Substitutions in a minibinder directed at a DUF4180 domain-containing protein

The starting design was a helical minibinder of 84 residues, modelled with its third and fourth helices lying against a DUF4180 domain-containing protein from Enterobacteriaceae. All structures and binding effects described here were computed, not measured.

Target sequence: MMTEELIQTGEIKVLCFAEQGSTFDDDAVREGIGQAIELQAEWIALPIKRLPDSFFDLRTGVAGLWLQKLVNYRLGLAILGDVEPWQRKSKALEALIVECNRGKSCWFLPDLASLQERLAKTGQ

Starting binder: SRLVDRLKREALEALREFLEGVKRGEARRYHANVRRRAKAYAEESGNEDLWIFVKAYIRVIKSGDEDSKEEWIESIEEEIERLQ

Modelled complex:
């Protein structure tokens, strides 16, 4: 599957984006939010490989902006993939990943199965 | 709501004081207040992003990693600008 796909875990719907595709920009995020709303998804799952470098550079404000937009629409964000290279890049980024994973609205997880398991445990 | 707006303003004020503390090497003096205000805003608004960022910055400060200090300052400044 080379496009987005709606997956259901219990009563929670997740809009999942394929690893194949262009890097997300502000327009793609806006379109993804619109799709999630239409499909009544509560979560968006994005492959880490489709995130721009600016997302991981905290000085740009891109991560904060995107998280705020999703929270405003009551959407969670799951970033799927290997975070190790990014954690080694900056201690601030490592700390952000740890604190996101302790929260309720943005999680960095290795794969879709991990997301589904965590959603089942939280009862969302 | 008026409560959410007030809590946001209080959290931003605490964050600005925290930023000044970071620049002067005095961030620990502001930990309790910025944590309390960011948490209160998050709980009332449902928007936990500021709370997450504050916790992450305090974690890095406690680690003593000076190489990340400029990144912290710039990141905090961007969050303040975004939330205004």
């Amino acid at each position: 599957m080379m496009t987005e796909e709606l997956i259901q875990t219990g009563e929670i719907k997740v809009l999942c984006f394929a690893e194949q595709g262009s890097t997300f920009d502000d327009d793609a995020v806006r379109e993804g939010i619109g799709q999630a709303i239409e499909l009544q998804a509560e979560w968006i799952a994005l492959p880490i490989k489709r995130l721009p470098d600016s997302f991981f550079d905290l000085r740009t404000g891109v991560a904060g902006l995107w998280l705020q937009k999703l929270v405003n629409y009551r959407l969670g964000l799951a970033i799927l993939g290997d975070v190790e290279p990014w954690q080694r890049k900056s201690k601030a980024l490592e700390a952000l990943i740890v604190e996101c994973n302790r929260g309720k609205s943005c999680w960095f997880l290795p794969d879709l199965a991990s997301l589904q398991e965590r959603l089942a445990k939280t009862g969302q | 709501s008026r409560l959410v707006d007030r809590l946001k303003r209080e959290a931003l004020e605490a964050l600005r004081e925290f930023l000044e503390g970071v620049k002067r090497g005095e961030a620990r003096r502001y930990h309790a207040n910025v944590r309390r205000r960011a948490k209160a805003y998050a709980e009332e608004s449902g928007n936990e992003d500021l709370w997450i960022f504050v916790k992450a910055y305090i974690r890095v400060i406690k680690s003593g990693d000076e190489d990340s200090k400029e990144e912290w300052i710039e990141s905090i400044e961007e969050e303040i600008e975004r939330l205004q």

Binder helix 3 ran along the target helix bearing Ala95, Leu96 and Glu99. Helix 4 crossed target Leu58, Arg59 and Gly61 and reached Gln68. Each trial made substitutions in the parent sequence, the best binder at that point, and was compared with it.

Trial 1, K55M+E71Q, replaced Lys55 in helix 3, salt-bridged to target Glu99, and Glu71 in helix 4, which hydrogen-bonded to target Ser90 and touched target Arg59 and Ala92. Predicted affinity decreased sharply, and no reliable binding pose emerged. Disturbing polar contacts on both helices at once may have been responsible.

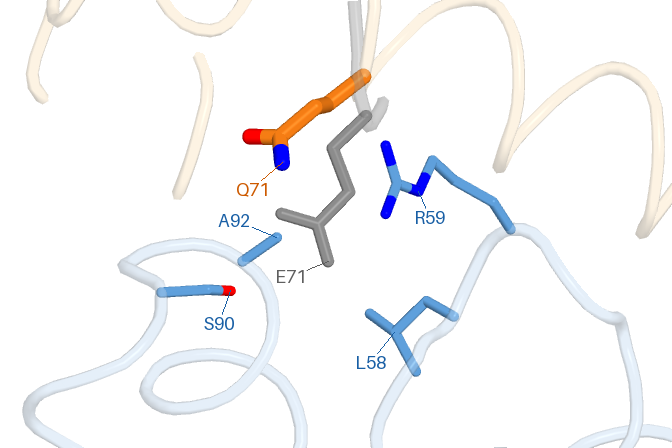
E71Q overlaid on the parent pose near target Arg59, Ser90 and Ala92, with the old side chain gray, the new one orange and target residues blue. These views use one predicted model apiece and draw its polar contacts as dashes; the description keeps to bonds found in a majority of the models.

Trial 2 tested N47D+E48K. Loop residue Asn47 rested on target Val71, while Glu48, opening helix 3, hydrogen-bonded to target Ser105 and the backbone of target Lys104 and Ser105. The predicted loss was large, and the binder could not be placed with confidence. The altered charges may have unsettled this end of the starting interface.

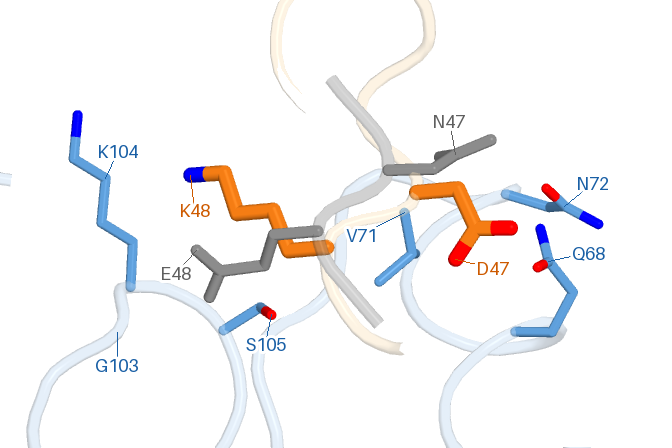
N47D+E48K overlaid on the parent pose, with target Val71, Lys104 and Ser105.

In trial 3, E71G+E79D removed the side chain bonded to target Ser90 and shortened Glu79 in helix 4, which grazed target Gly64. The variant underperformed badly in silico and had no dependable pose. Glycine cannot make that side-chain bond and may also have loosened the helix.

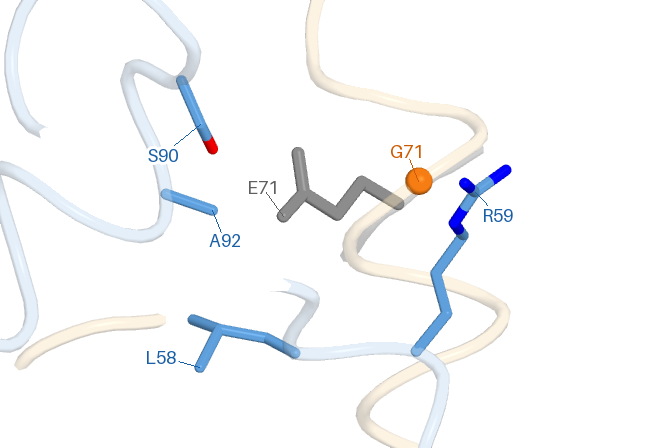
E71G beside target Leu58, Arg59, Ser90 and Ala92.

Trial 4, N47D+F53D, put aspartates in place of Asn47, beside target Val71, and Phe53, which reached from helix 3 to target Gly64 and Leu96. A large predicted loss followed, leaving the binding mode uncertain. A carboxylate probably suited the nonpolar Phe53 site poorly, although N47D could have contributed.

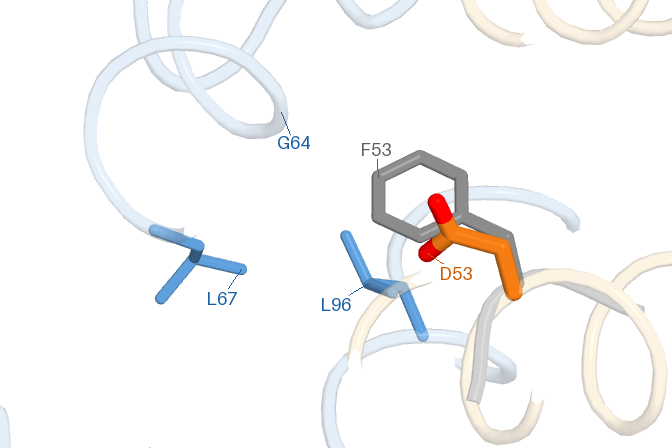
F53D overlaid on the parent pose, with target Gly64, Leu67 and Leu96.

Trial 5 combined D65Y+E71I, changing a loop aspartate that lay against target Lys91 and the glutamate bonded to target Ser90. Predicted affinity fell steeply, with no convincing complex. Isoleucine's inability to accept the hydrogen bond was one plausible cause, and tyrosine's bulk another.

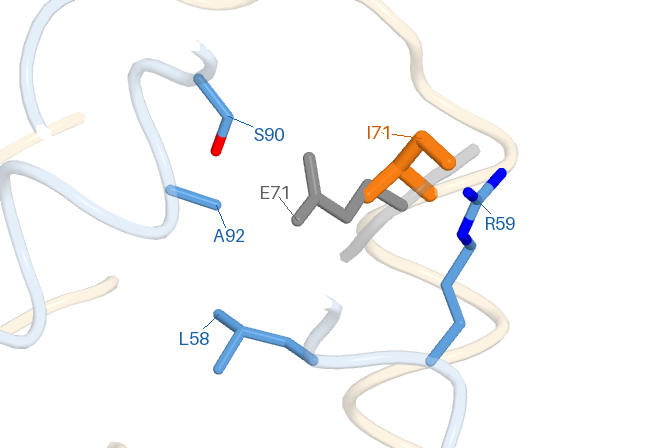
E71I overlaid on the parent pose near target Arg59, Ser90 and Ala92.

Trial 6, E74Y+E78K, changed two helix 4 glutamates: Glu74, salt-bridged to target Arg59, and Glu78, touching target Gly61. The predicted gain was large, and the variant became the parent sequence. Tyr74 lay against target Arg59, and Lys78 reached target Thr60 as well as Gly61, while binder Ala56 lost contact with target Glu99. The salt bridge was apparently dispensable, and this target loop may prefer a less acidic partner.

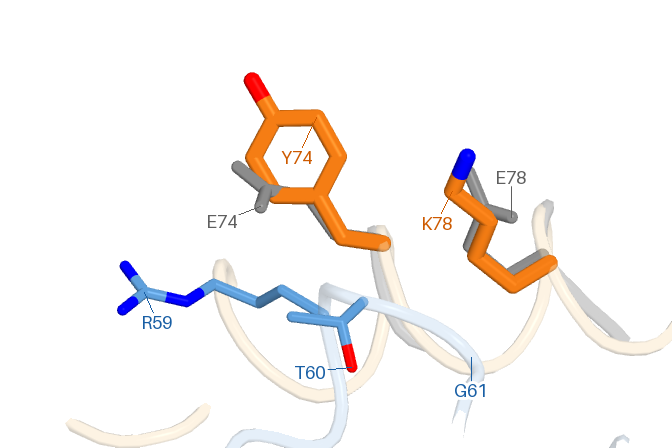
E74Y+E78K alongside target Arg59, Thr60 and Gly61.

Trial 7 introduced E48R+R59V. Glu48 bonded to the target's Lys104–Ser105 loop, and binder Arg59 in helix 3 touched target Ala95 and paired with target Glu99, near the like charge of target Arg102. Predicted affinity decreased greatly, and no trustworthy pose was found. This parent may have been unable to spare both polar attachments.

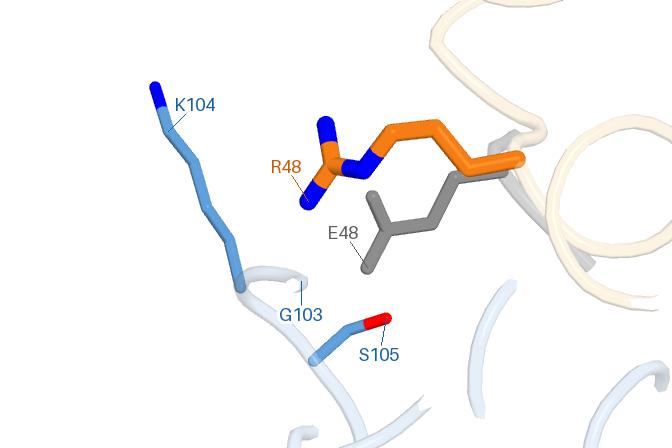
E48R next to target Gly103, Lys104 and Ser105.

In trial 8, R59V+R82F replaced the binder arginine paired with target Glu99 and Arg82, near the end of helix 4, which touched target Gln68 and hydrogen-bonded to the target Gly64 backbone. The variant strongly underperformed in silico. Val59 retained only target Ala95, Phe82 lay on target Gly61 and Leu65, and binder Lys78 left target Thr60. Lost polar contacts or a poorly accommodated ring could account for the result.

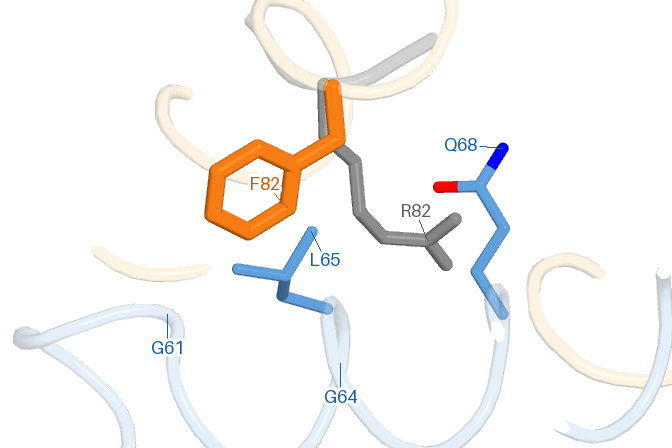
R82F among target Gly61, Gly64, Leu65 and Gln68.

Trial 9, Y74E+S75A, altered helix 4 residues resting on target Arg59 and Leu58, respectively. Predicted affinity was essentially unchanged, and the parent sequence stayed. Both replacements kept those contacts. Tolerance of the restored glutamate suggested that position 78 mattered more in trial 6, although S75A complicated the comparison.

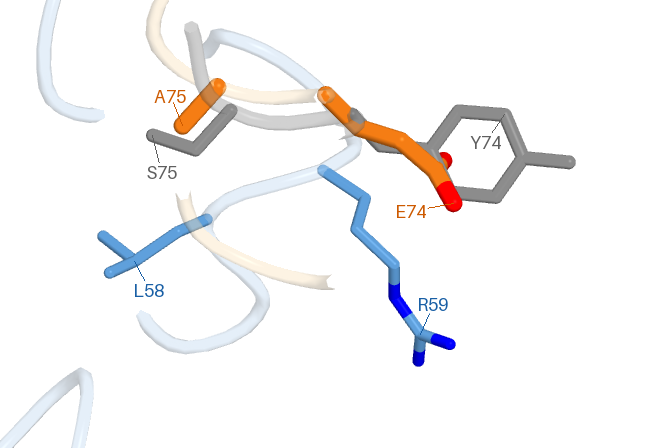
Y74E+S75A against target Leu58 and Arg59.

Trial 10 tested D5R+D49V. Asp5 in helix 1 had no stable target contact, and Asp49 in helix 3 only brushed target Gln68. Predicted affinity increased, and both substitutions were carried forward. Arg5 made no steady contact, but Val49 settled against target Leu67 and Val71. Binder Asn47 and Arg82 gained hydrogen bonds to target Gln68, with Arg82 giving up its bond to target Gly64. Matching a nonpolar patch with valine was the likeliest explanation, though it was not tested alone.

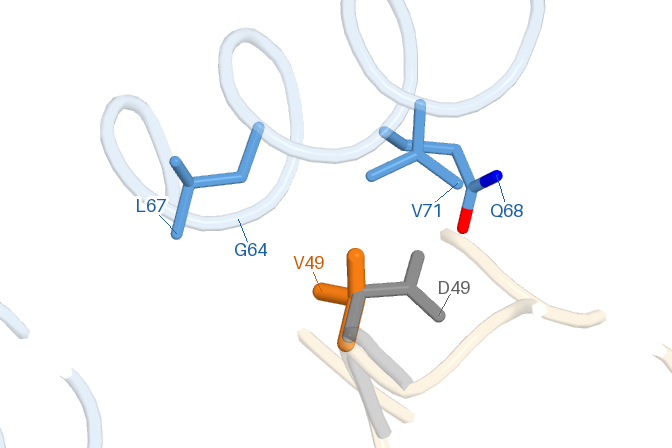
D49V with target Gly64, Leu67, Gln68 and Val71.

In trial 11, R59E+Y74R reversed a charge paired with target Glu99 and replaced the tyrosine on target Arg59. Predicted binding held level, and neither was adopted. Glu59 sat near the like-charged target Glu99, while Arg74 still touched target Arg59. A new salt bridge from binder Glu70 to that target arginine may have compensated.

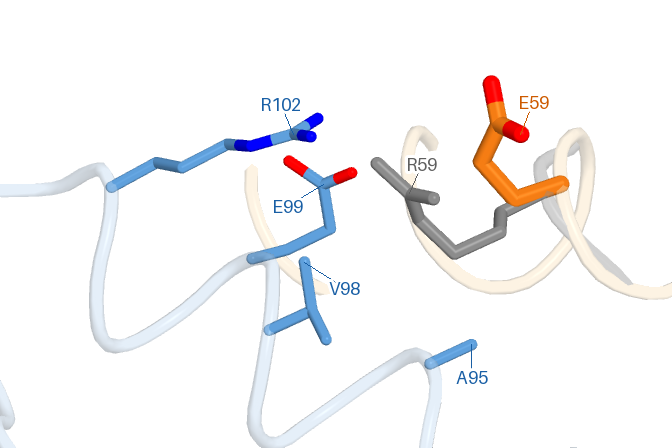
R59E near target Ala95, Val98, Glu99 and Arg102.

Trial 12, H31A+W72L, changed His31 in helix 2, which lacked a steady target contact, and Trp72 in helix 4, which lay on target Ala92. The variant outperformed the parent sequence in silico and replaced it. Ala31 remained out of steady contact, Leu72 scarcely reached target Ala92, and binder Glu71 traded contact with target Leu58 for Ala92. These contacts did not clearly explain the gain; the helices may have seated better without the bulky ring.

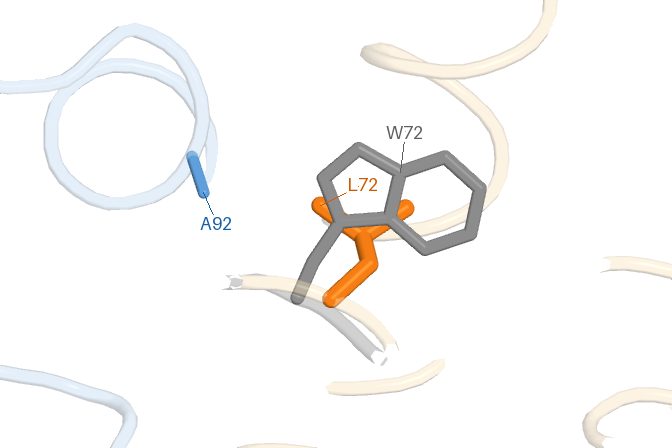
W72L beside target Ala92.

Trial 13 made E71W+L83M in helix 4, where Glu71 bonded to target Ser90 and Leu83 skimmed target Gln68. The result was a predicted loss. Trp71 spread over target Asp57, Leu58, Arg59, Ser90 and Ala92 without the hydrogen bond, Met83 had no stable contact, and binder Arg82 left target Leu65. Broader packing seemingly could not replace the glutamate's polar fit.

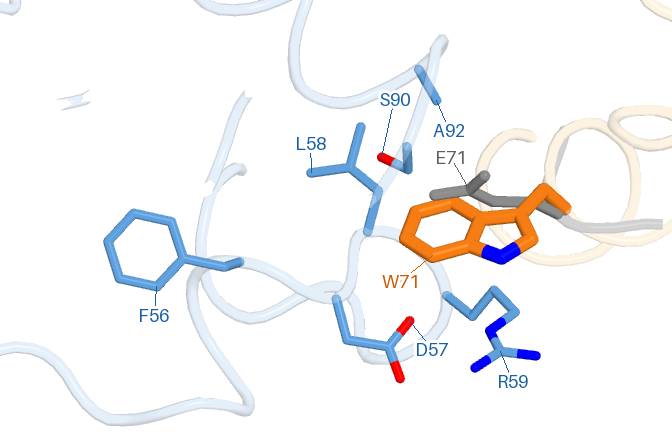
E71W among target Asp57, Leu58, Arg59, Ser90 and Ala92.

Trial 14, E48D+I52Q, shortened the glutamate on the target's Gly103–Ser105 loop and replaced Ile52 in helix 3, which contacted target Glu99 and Cys100. Predicted affinity scarcely moved, so the parent sequence was kept. Asp48 bonded only to target Ser105, and Gln52 retained target Cys100, suggesting that the backbone hydrogen bonds were not essential here.

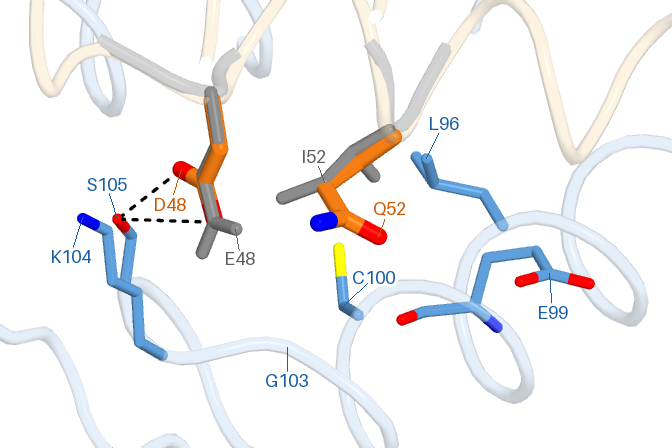
E48D+I52Q with target Glu99, Cys100, Lys104 and Ser105.

In trial 15, E48K+R82K changed that same glutamate and Arg82, which lay on target Gly64 and Leu65 and bonded to target Gln68. The variant matched the parent sequence in silico and was not retained. Lys48 had no steady contact, while Lys82 kept target Gly64 and Leu65 and bonded to the target Gly61 backbone. The contrast with trial 2 could reflect a more tolerant parent or the absence of N47D.

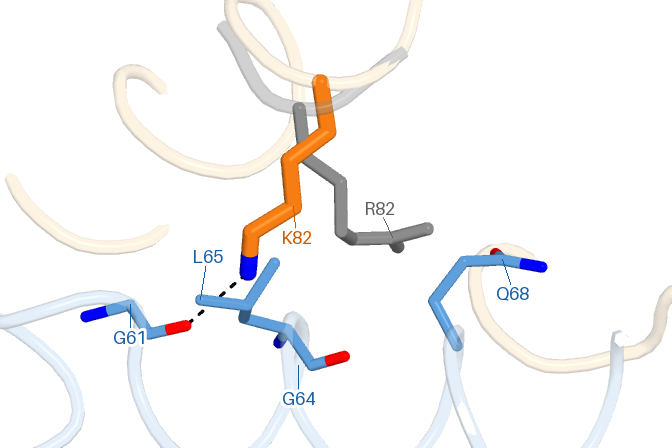
R82K near target Gly61, Gly64, Leu65 and Gln68.

Trial 16, R59V+R82L, replaced the binder arginines bonded to target Glu99 and Gln68. There was no appreciable predicted change, and the parent sequence stood. Val59 touched target Ala95, Leu82 covered target Gly64, Leu65 and Gln68, and binder Val49 also reached target Gln68. Leucine may have fitted better than phenylalanine did in trial 8, but the parents also differed.

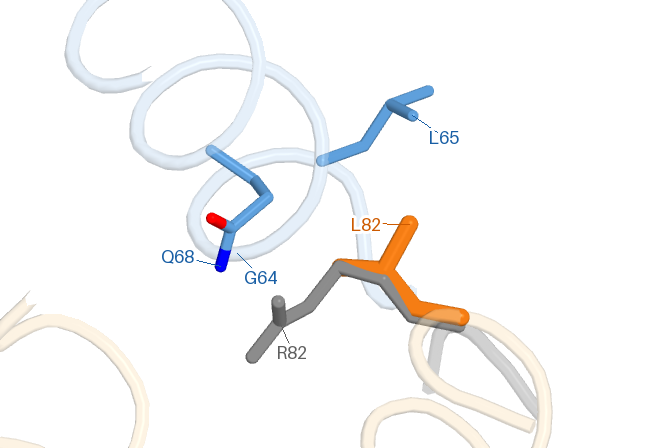
R82L against target Gly64, Leu65 and Gln68.

Trial 17, E48G+R82G, removed the side chains bonded to target Ser105 and Gln68. Predicted affinity remained about the same, and neither glycine was kept. Gly48 had no stable contact, Gly82 grazed target Leu65, and binder Val49 picked up target Gln68. The rest of this interface appeared sufficient without either side chain.

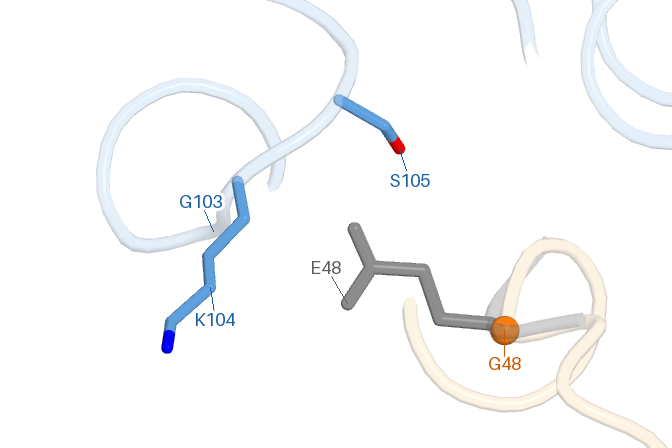
E48G beside target Gly103, Lys104 and Ser105.

Trial 18 tested A56Y+E71F. Ala56 in helix 3 sat against target Ala95 and Leu96, and Glu71 bonded to target Ser90. Predicted affinity decreased sharply. Tyr56 additionally reached target Leu58, Ala92 and Glu99, Phe71 touched target Leu58, Arg59 and Ala92 without the hydrogen bond, and binder Asp65 lost target Lys91. Crowding at position 56, the missing bond, or both were plausible causes.

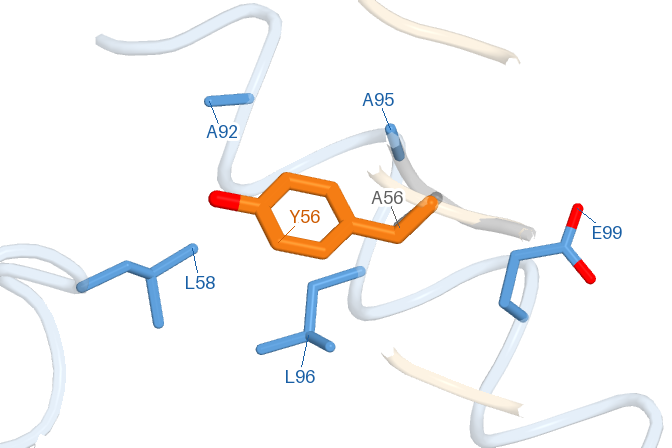
A56Y among target Leu58, Ala92, Ala95, Leu96 and Glu99.

In trial 19, K78N+E79H replaced the lysine on target Thr60 and Gly61 and a glutamate that brushed target Gly61 and Gly64. The pair was neutral in silico and was not adopted. Asn78 kept target Gly61 and bonded to the target Arg59 backbone, while His79 hardly reached target Gly64. Position 78 therefore seemed not to require a positive charge.

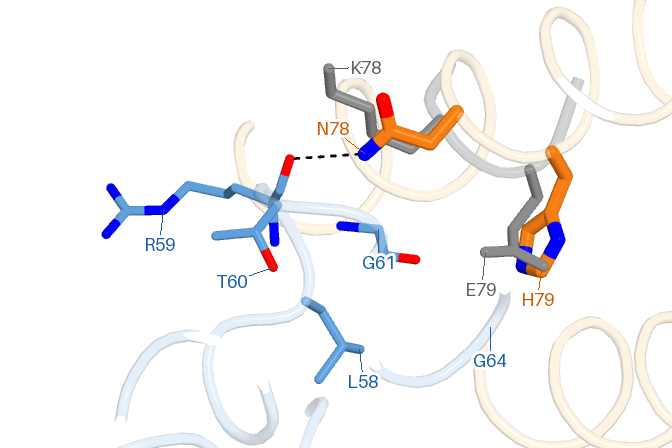
K78N+E79H alongside target Arg59, Thr60, Gly61 and Gly64.

The best design overall came from trial 12. It carried D5R+H31A+D49V+W72L+E74Y+E78K, showed a large predicted gain over the start and had a confidently modelled interface.

Final binder: SRLVRRLKREALEALREFLEGVKRGEARRYAANVRRRAKAYAEESGNEVLWIFVKAYIRVIKSGDEDSKEELIYSIEKEIERLQ

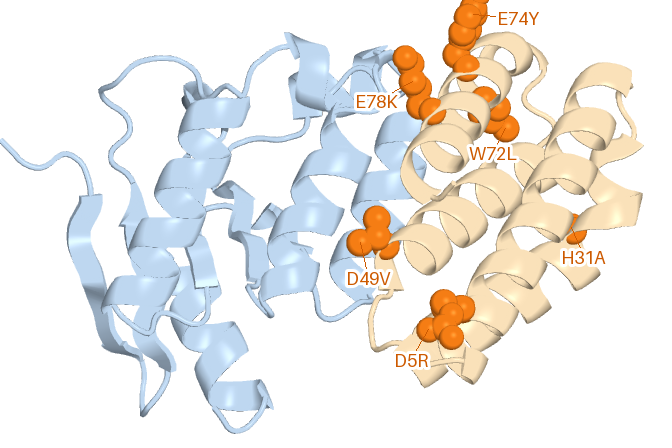
The final complex, with the target pale blue, the binder pale orange and side chains that differ from the start as orange spheres.

Because substitutions came in pairs, preferences at single positions remained inferences. On helix 3, the predictions favored a nonpolar face: Val49 against target Leu67 and Val71, Phe53 against target Gly64 and Leu96, and a small Ala56 against target Ala95 and Leu96. On helix 4, they favored Glu71 bonded to target Ser90, leucine over tryptophan at position 72, and a non-acidic residue such as lysine or asparagine at position 78, beside target Gly61. Binder Asn47, bonded to target Gln68, and Lys55, paired with target Glu99, appeared worth keeping. Binder position 74 accepted varied side chains, as did 48, 59 and 82 in the later parents. The predictions argued against aspartate at binder positions 47, 49 and 53, a bulky ring at 56 and, most consistently, replacement of Glu71, even by a residue that touched more of the target.